Designing a minibinder against a Fic family protein

The target is a Fic family protein from Parasutterella.

Target sequence: MKKWCYEVNEKRNELLKSGDIYDKYLFTFESHLDLLTIHPWVDGNGRTSRLVMNQLQFELGLIPAKILKEDIAEYIDALIKAREGHDPSVFSSFMMALHIRNLQAEITEFKKSQEVSEDKTIFS

Starting binder sequence: MKKKKRKRKILRRLLRYQEAAELLKKNEKKYEKNGDTDDGKKKIEDIKFLKEYYEFMANYYKEKYLKLD

The predicted pose of the binder on its target:
């Protein structure tokens, strides 16, 4: 835990100087996988470690990546595949795809809300 | 006034989304030269979507800011 925090904080400070948003996301997903490998949480689904990942994402100026209840099975499967295959990119690619899927759903909901608001404007 | 404070908050959000969108445009150009692999193509697609997301949000807050006049 202390070693993980130290190494992550050093890399975070380096990345704060970067404008590469995609690389920042990948770093946060790989750091999350590392944390779960070192300190599996007692709740068994990684909820606490996801909050830590979201804090890191916030510190890097990113929109935090969320895992919905519907996604938990896929998320656990990606963790297992990345560990068993010794390939962290399996997990980080899954997390990026999931984040984008959720942002896509957010845009769809924003567009629906905006269209309803404009259609219902009586006093312009 | 509450309206002046709310207008500044909206402007701050607008500028953050615009800055992120501009960074993602630079990221896109950087990675287009590496787009010959399947992994590179997926990365470019993800960057393009993130850019579009931030552009959409920037436009949303721009319109909201102008309507407070």
């Amino acid at each position: 835990m202390k070693k993980w925090c130290y190494e992550v904080n050093e890399k975070r400070n380096e990345l704060l100087k970067s404008g590469d948003i995609y690389d920042k996301y990948l770093f946060t997903f790989e750091s999350h996988l590392d944390l779960l490998t070192i300190h599996p949480w007692v709740d068994g689904n990684g909820r606490t470690s996801r909050l830590v990942m979201n804090q890191l994402q916030f510190e890097l100026g990113l929109i935090p990546a969320k895992i919905l209840k519907e996604d938990i099975a896929e998320y656990i499967d990606a963790l297992i595949k990345a560990r068993e295959g010794h390939d962290p990119s399996v997990f980080s690619s899954f997390m990026m795809a999931l984040h984008i899927r959720n942002l896509q759903a957010e845009i769809t909901e924003f567009k629906k809300s905006q269209e309803v608001s404009e259609d219902k404007t009586i006093f312009s | 006034m509450k309206k002046k404070k709310r207008k500044r908050k909206i402007l701050r959000r607008l500028l953050r989304y615009q800055e992120a969108a501009e960074l993602l445009k630079k990221n896109e150009k950087k990675y287009e030269k590496n787009g010959d692999t399947d992994d590179g193509k997926k990365k470019i697609e993800d960057i393009k979507f993130l850019k579009e997301y931030y552009e959409f949000m920037a436009n949303y807050y721009k319109e909201k800011y102008l309507k407070l006049d």

All structures and binding effects described here are computed predictions, and none has been measured.

What do A20->I, L24->F and L50->K do to the starting binder, the first parent? The variant is predicted to bind far more weakly, with no reliable placement on the target. Binder A20 and L24 lay against target I21, and L50 grazed target L103. Extra bulk or a buried charge could be responsible, but the replacements cannot be separated.

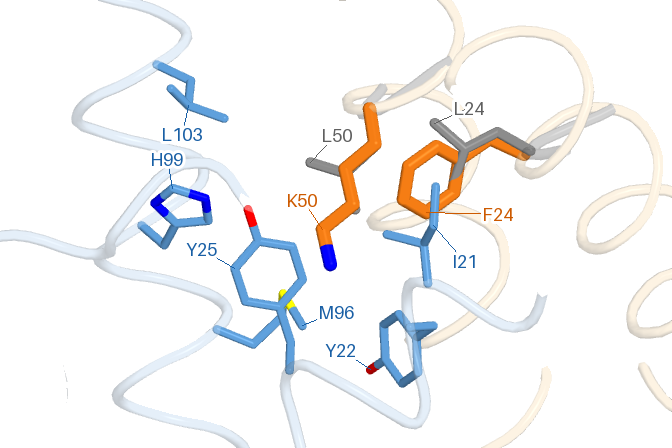
L50->K and L24->F are overlaid on the parent's pose near target I21, Y22 and L103, with old side chains gray, new ones orange and target residues blue. Dashes in these pictures mark polar contacts in a single prediction; the text follows the consensus of the predictions, so the two can differ.

How does M57->L fare? Predicted binding is about the same, so the parent stays. This second-helix position trades target F110 for I63 and F123, one hydrophobic contact for another, while gains and losses elsewhere seem to cancel.

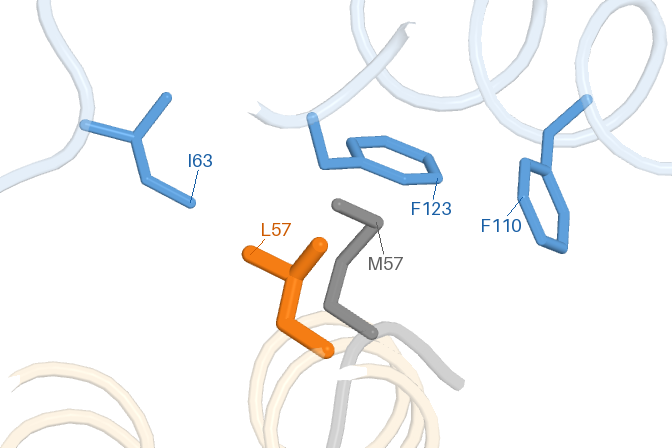
M57->L is shown with target I63, F110 and F123.

What follows from A20->N, N27->E and F56->I? This design is predicted to bind more tightly and becomes the parent. In the first helix, N20 adds a hydrogen bond to the target's G61 backbone, and E27 bonds to the backbone of target I21 and Y22, despite the like charge of nearby target D20. Binder I56 keeps target I107 and F110 but loses K111. The backbone bonds may help, though no replacement is tested alone.

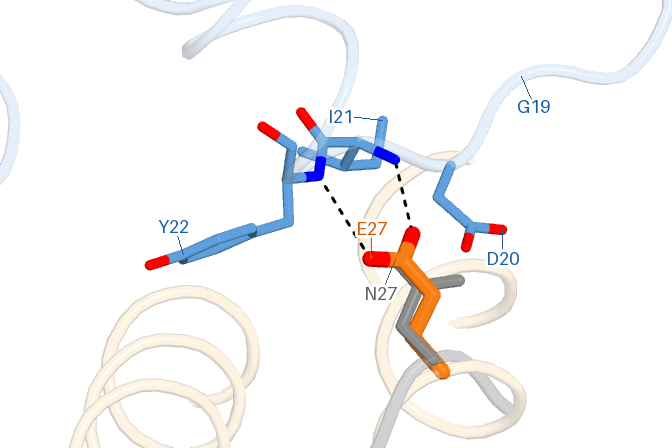
N27->E is shown with target G19, D20, I21 and Y22.

What about N20->L, K43->F and Y60->L? Much weaker binding is predicted, and the parent is kept. Binder L20 touches target I63, but its side chain cannot hydrogen-bond to G61. F43 and L60 still meet target Y22 and F110, respectively. The lost bond or the lost positive charge may matter.

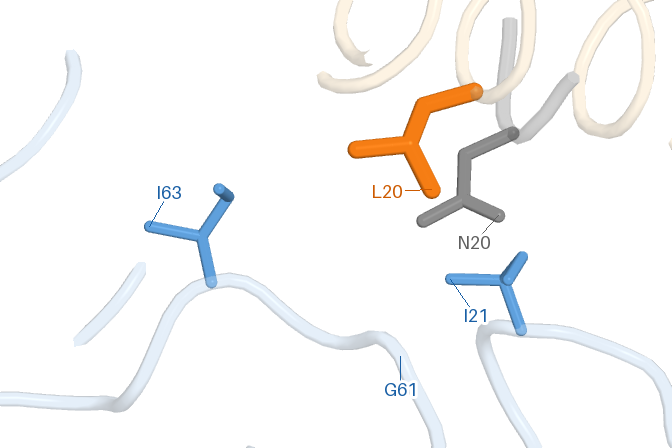
N20->L is shown with target I21, G61 and I63.

How does the binder respond to E27->F, L50->F and E52->N? It is predicted to bind far more weakly, and its position becomes uncertain. The round removes E27's backbone bonds and binder E52's salt bridge to target K111, and enlarges the side chain facing target Y25. Any of these could contribute.

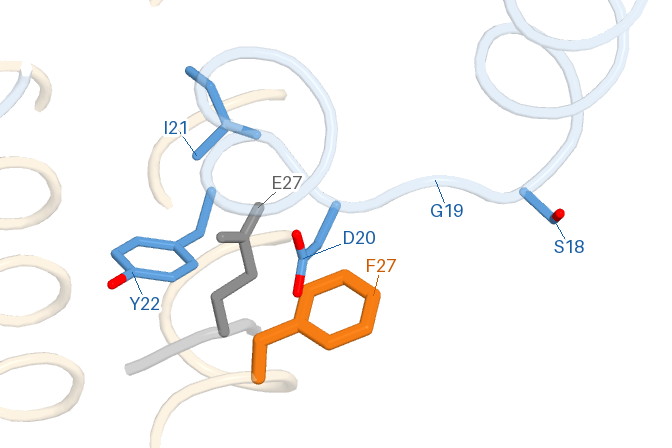
E27->F is shown with target D20, I21 and Y22.

Where do N20->W, K30->H and F49->Y lead? They lead to much weaker predicted binding and no trustworthy complex. In the parent, N20 bonds to target G61, K30 pairs with target D20, and F49 lies among target I100, L103, Q104 and I107. Mostly neutral histidine is probably a poor substitute in that salt bridge, but its share of the loss is unknown.

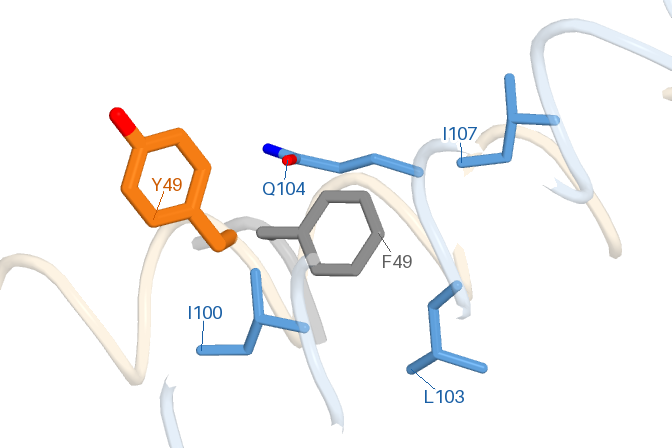
F49->Y is shown with target I100, L103, Q104 and I107.

What happens with L24->M, D46->F and Y54->F? The design is expected to bind far more weakly, without a dependable pose. Binder L24 touched target I21, D46 sat against target Y22 and I100, and Y54 hydrogen-bonded to target Y25 and the I63 backbone. Phenylalanine may crowd position 46, and at 54 it lacks the bonding hydroxyl.

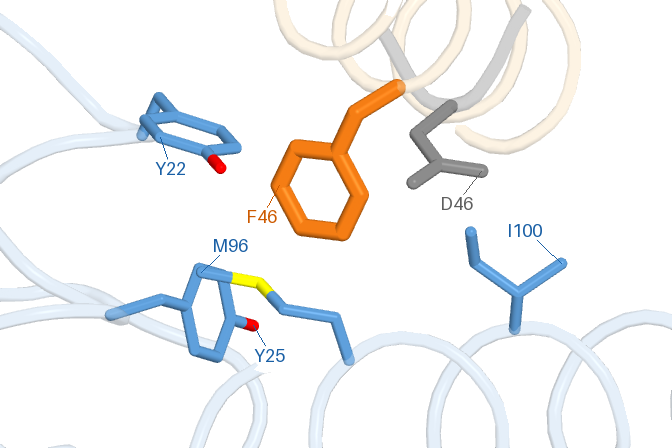
D46->F is shown with target Y22, Y25, M96 and I100.

What is the effect of Y17->A? Predicted binding hardly changes, and the parent stays. Alanine gives up the first-helix ring's contact with target I63, suggesting that this contact contributes little.

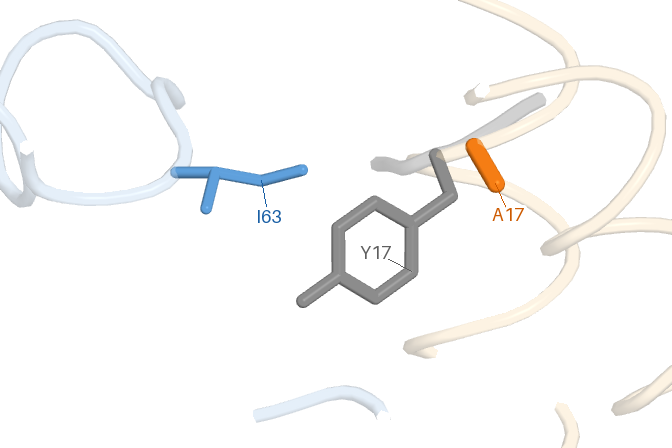
Y17->A is shown with target I63.

What does E27->F do alone? It is predicted to make the binder bind far more weakly. The ring touches target D20 but cannot bond to the I21 and Y22 backbone, and binder K30's salt bridge to D20 also disappears. Those polar links appear to outweigh the relief of removing a like charge.

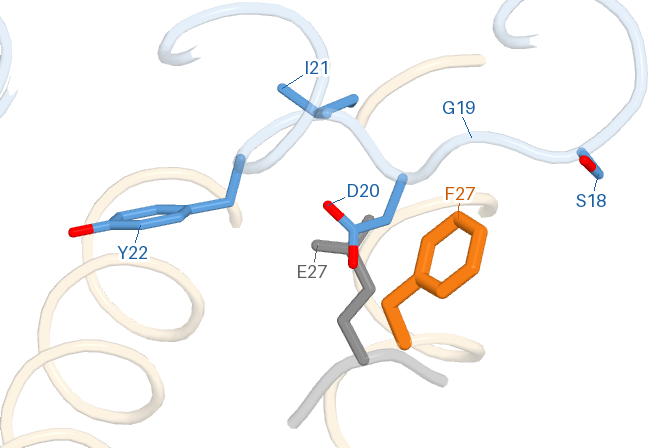
E27->F is shown with target D20, I21 and Y22.

How does K43->I turn out? Binding is predicted to be far weaker. Both second-helix side chains lie against target Y22, but binder Y31 loses its hydrogen bond to target D20. A positive charge may suit this acidic neighborhood, although the lysine showed no salt bridge.

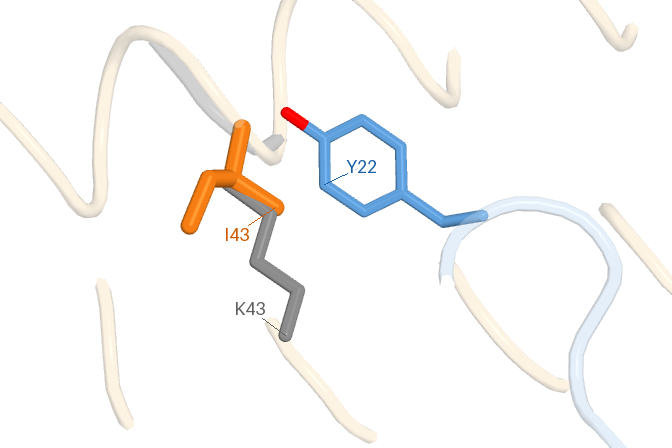
K43->I is shown with target Y22.

What comes of Y17->W? The variant is predicted to bind more weakly. Tryptophan touches target I63 just as tyrosine does, so the contacts do not explain the drop. Since alanine is tolerated, excess bulk is one possibility.

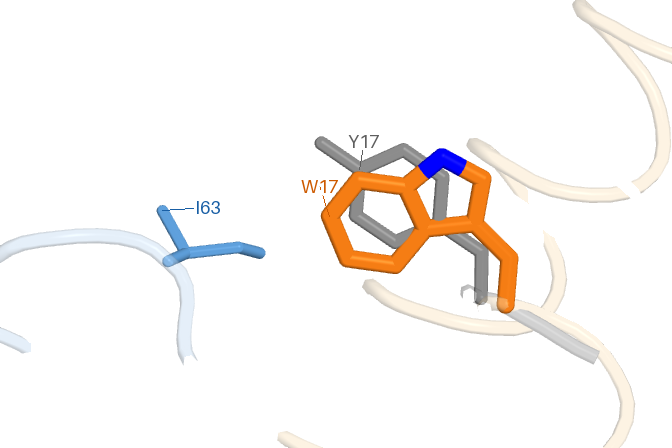
Y17->W is shown with target I63.

What do E27->R, Y31->H and Y54->W bring? They bring a large fall in predicted binding. Binder R27 forms salt bridges with target D20 and D23, but the backbone bonds go, as do the links from binder positions 30 and 31 to D20. W54 keeps target I63 without tyrosine's hydrogen bonds. Complementary charge apparently cannot cover these combined losses.

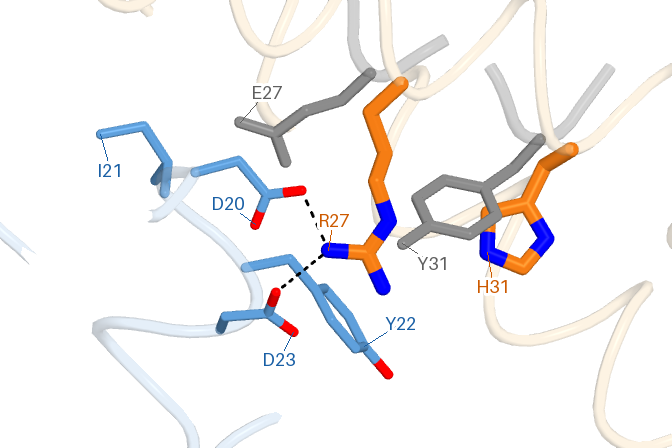
E27->R and Y31->H are shown with target D20, I21, Y22 and D23.

And Y17->P, E27->M and Y54->Q? This binder is predicted to bind much more weakly and cannot be placed with confidence. Proline may disrupt the first helix, methionine cannot reproduce E27's backbone bonds, and glutamine removes the ring resting against target I63. Their separate costs are unknown.

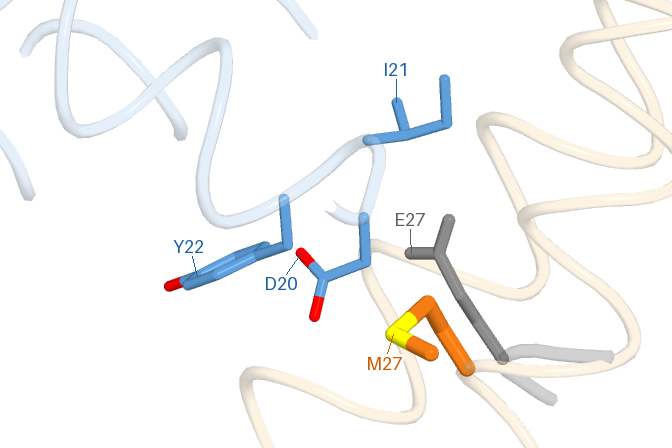
E27->M is shown with target D20, I21 and Y22.

What does L50->E do? Far weaker binding is predicted, with no credible pose. The second-helix leucine touches target Y25 in largely hydrophobic surroundings, where burying a carboxylate is probably costly. The earlier lysine and phenylalanine variants also fit a preference for a moderately sized nonpolar residue.

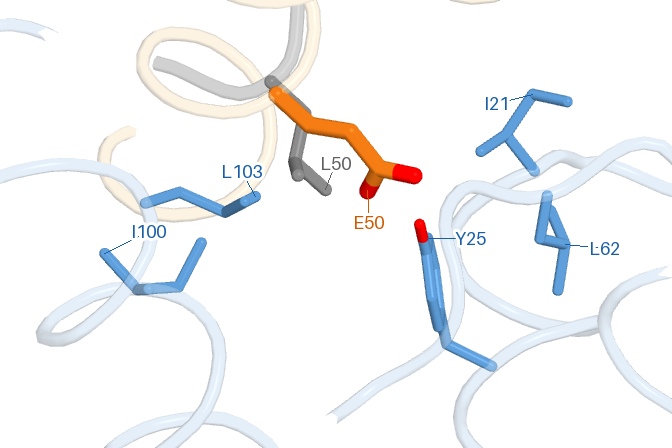
L50->E is overlaid on the parent's pose near target Y25, I100 and L103.

How does M57->L fare in the current parent? Here it is predicted to bind more tightly, and it is carried forward. The methionine has no lasting target contact in this background, whereas leucine reaches target I63. Unlike in the second round, it adds a hydrophobic contact without surrendering one, which may explain the difference.

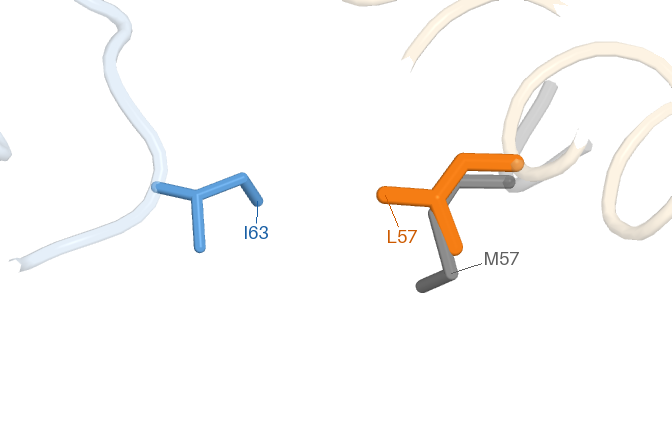
M57->L is shown with target I63.

What results from E22->K, K43->R and F49->K? The design is predicted to bind more tightly and becomes the parent. Binder R43 keeps target Y22 and adds salt bridges to D20 and D23. Binder K49 retains only target I100, and binder position 22 stays out of contact. The pose shifts, and binder R16 gains backbone bonds to target F58 and G61. The salt bridges plausibly help, but credit belongs to the combination.

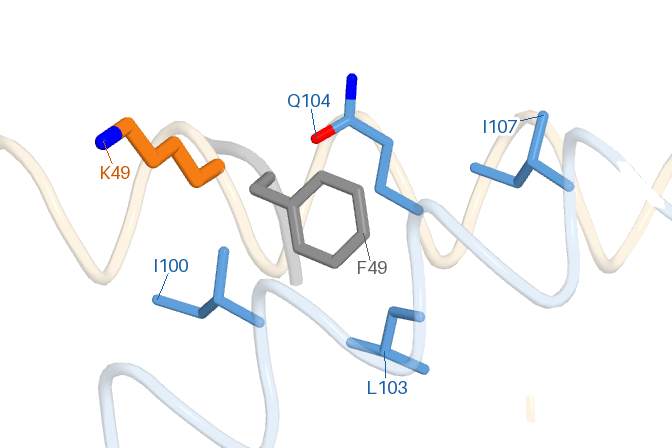
F49->K is shown with target I100, L103, Q104 and I107.

What follows Y54->R? The variant is predicted to bind far more weakly. In the shifted pose, this second-helix tyrosine hydrogen-bonds to target Y25 and H99 and lies against I63 and L103. Arginine keeps only I63. The site seems to need both ring and hydroxyl, consistent with the earlier variants here.

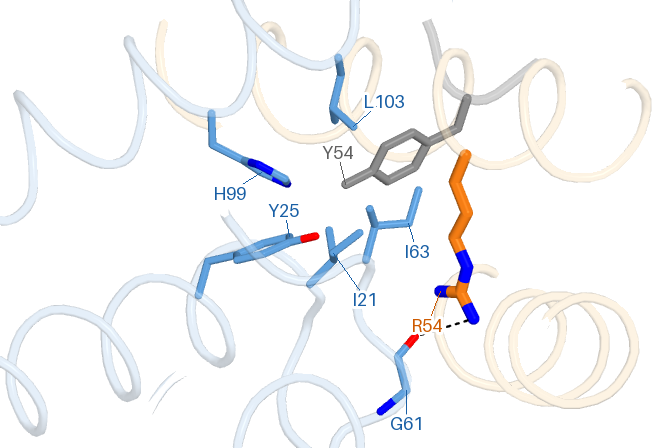
Y54->R is shown with target Y25, I63, H99 and L103.

What about R16->L, L23->Q and Y60->F? Predicted binding stays level, and the parent is retained. Binder L16 loses the backbone bonds to target F58, G61 and L62 but keeps I63. Q23 still touches target I21, while F60 adds target I107 to F110 and Q114. Either the lost bonds matter little or other changes offset them.

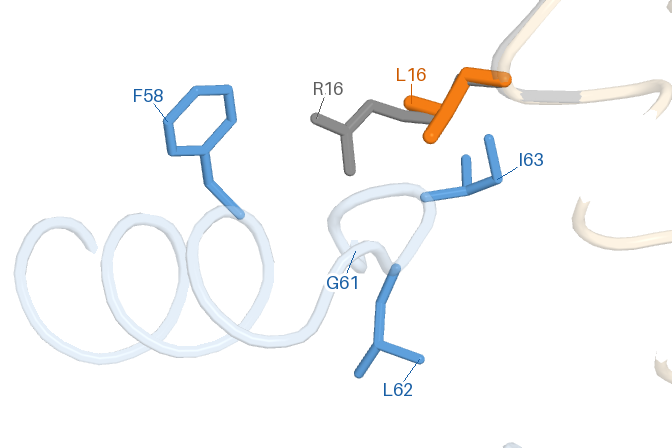
R16->L is shown with target F58, G61, L62 and I63.

How do R16->G, L57->I and E63->Q turn out? Binding is predicted to be essentially unchanged, so the parent stands. Binder G16 only brushes target I63, I57 keeps target I107 and F110 but loses E106, and binder Q63 drops the hydrogen bond to target Q114. Despite its many contacts, R16 appears dispensable.

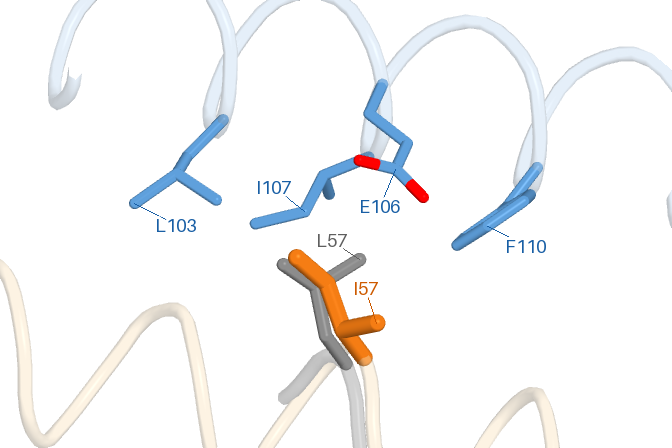
L57->I is shown with target L103, E106, I107 and F110.

The best design carries A20->N, E22->K, N27->E, K43->R, F49->K, F56->I and M57->L. It has a confidently modelled interface and is predicted to bind far more tightly than the starting binder.

Final binder sequence: MKKKKRKRKILRRLLRYQENAKLLKKEEKKYEKNGDTDDGKKRIEDIKKLKEYYEILANYYKEKYLKLD

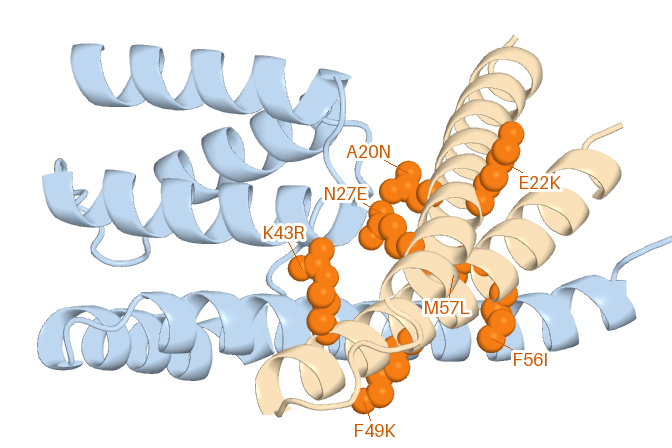
The final complex has the target in pale blue, the binder in pale orange and side chains that differ from the start as orange spheres.

Around target D20 to D23, the predictions favor a polar network: binder E27 bonding to the backbone, and a long, positive side chain at 43 beside Y22. Binder K30 and Y31 support this network, and N20 bonds to target G61, though these are never tested alone.

Along the hydrophobic surface formed by target I63, I100, L103, I107 and F110, the predictions favor leucine at binder position 50, leucine or perhaps isoleucine at 57, and tyrosine at 54, whose hydroxyl can reach target Y25 and H99. Positions 16 and 17 seem able to accept small side chains. The replacements to avoid are those predicted to weaken binding: a hydrophobic residue at 27 or 43, a charge at 50, anything tried in place of tyrosine at 54, and tryptophan at 17.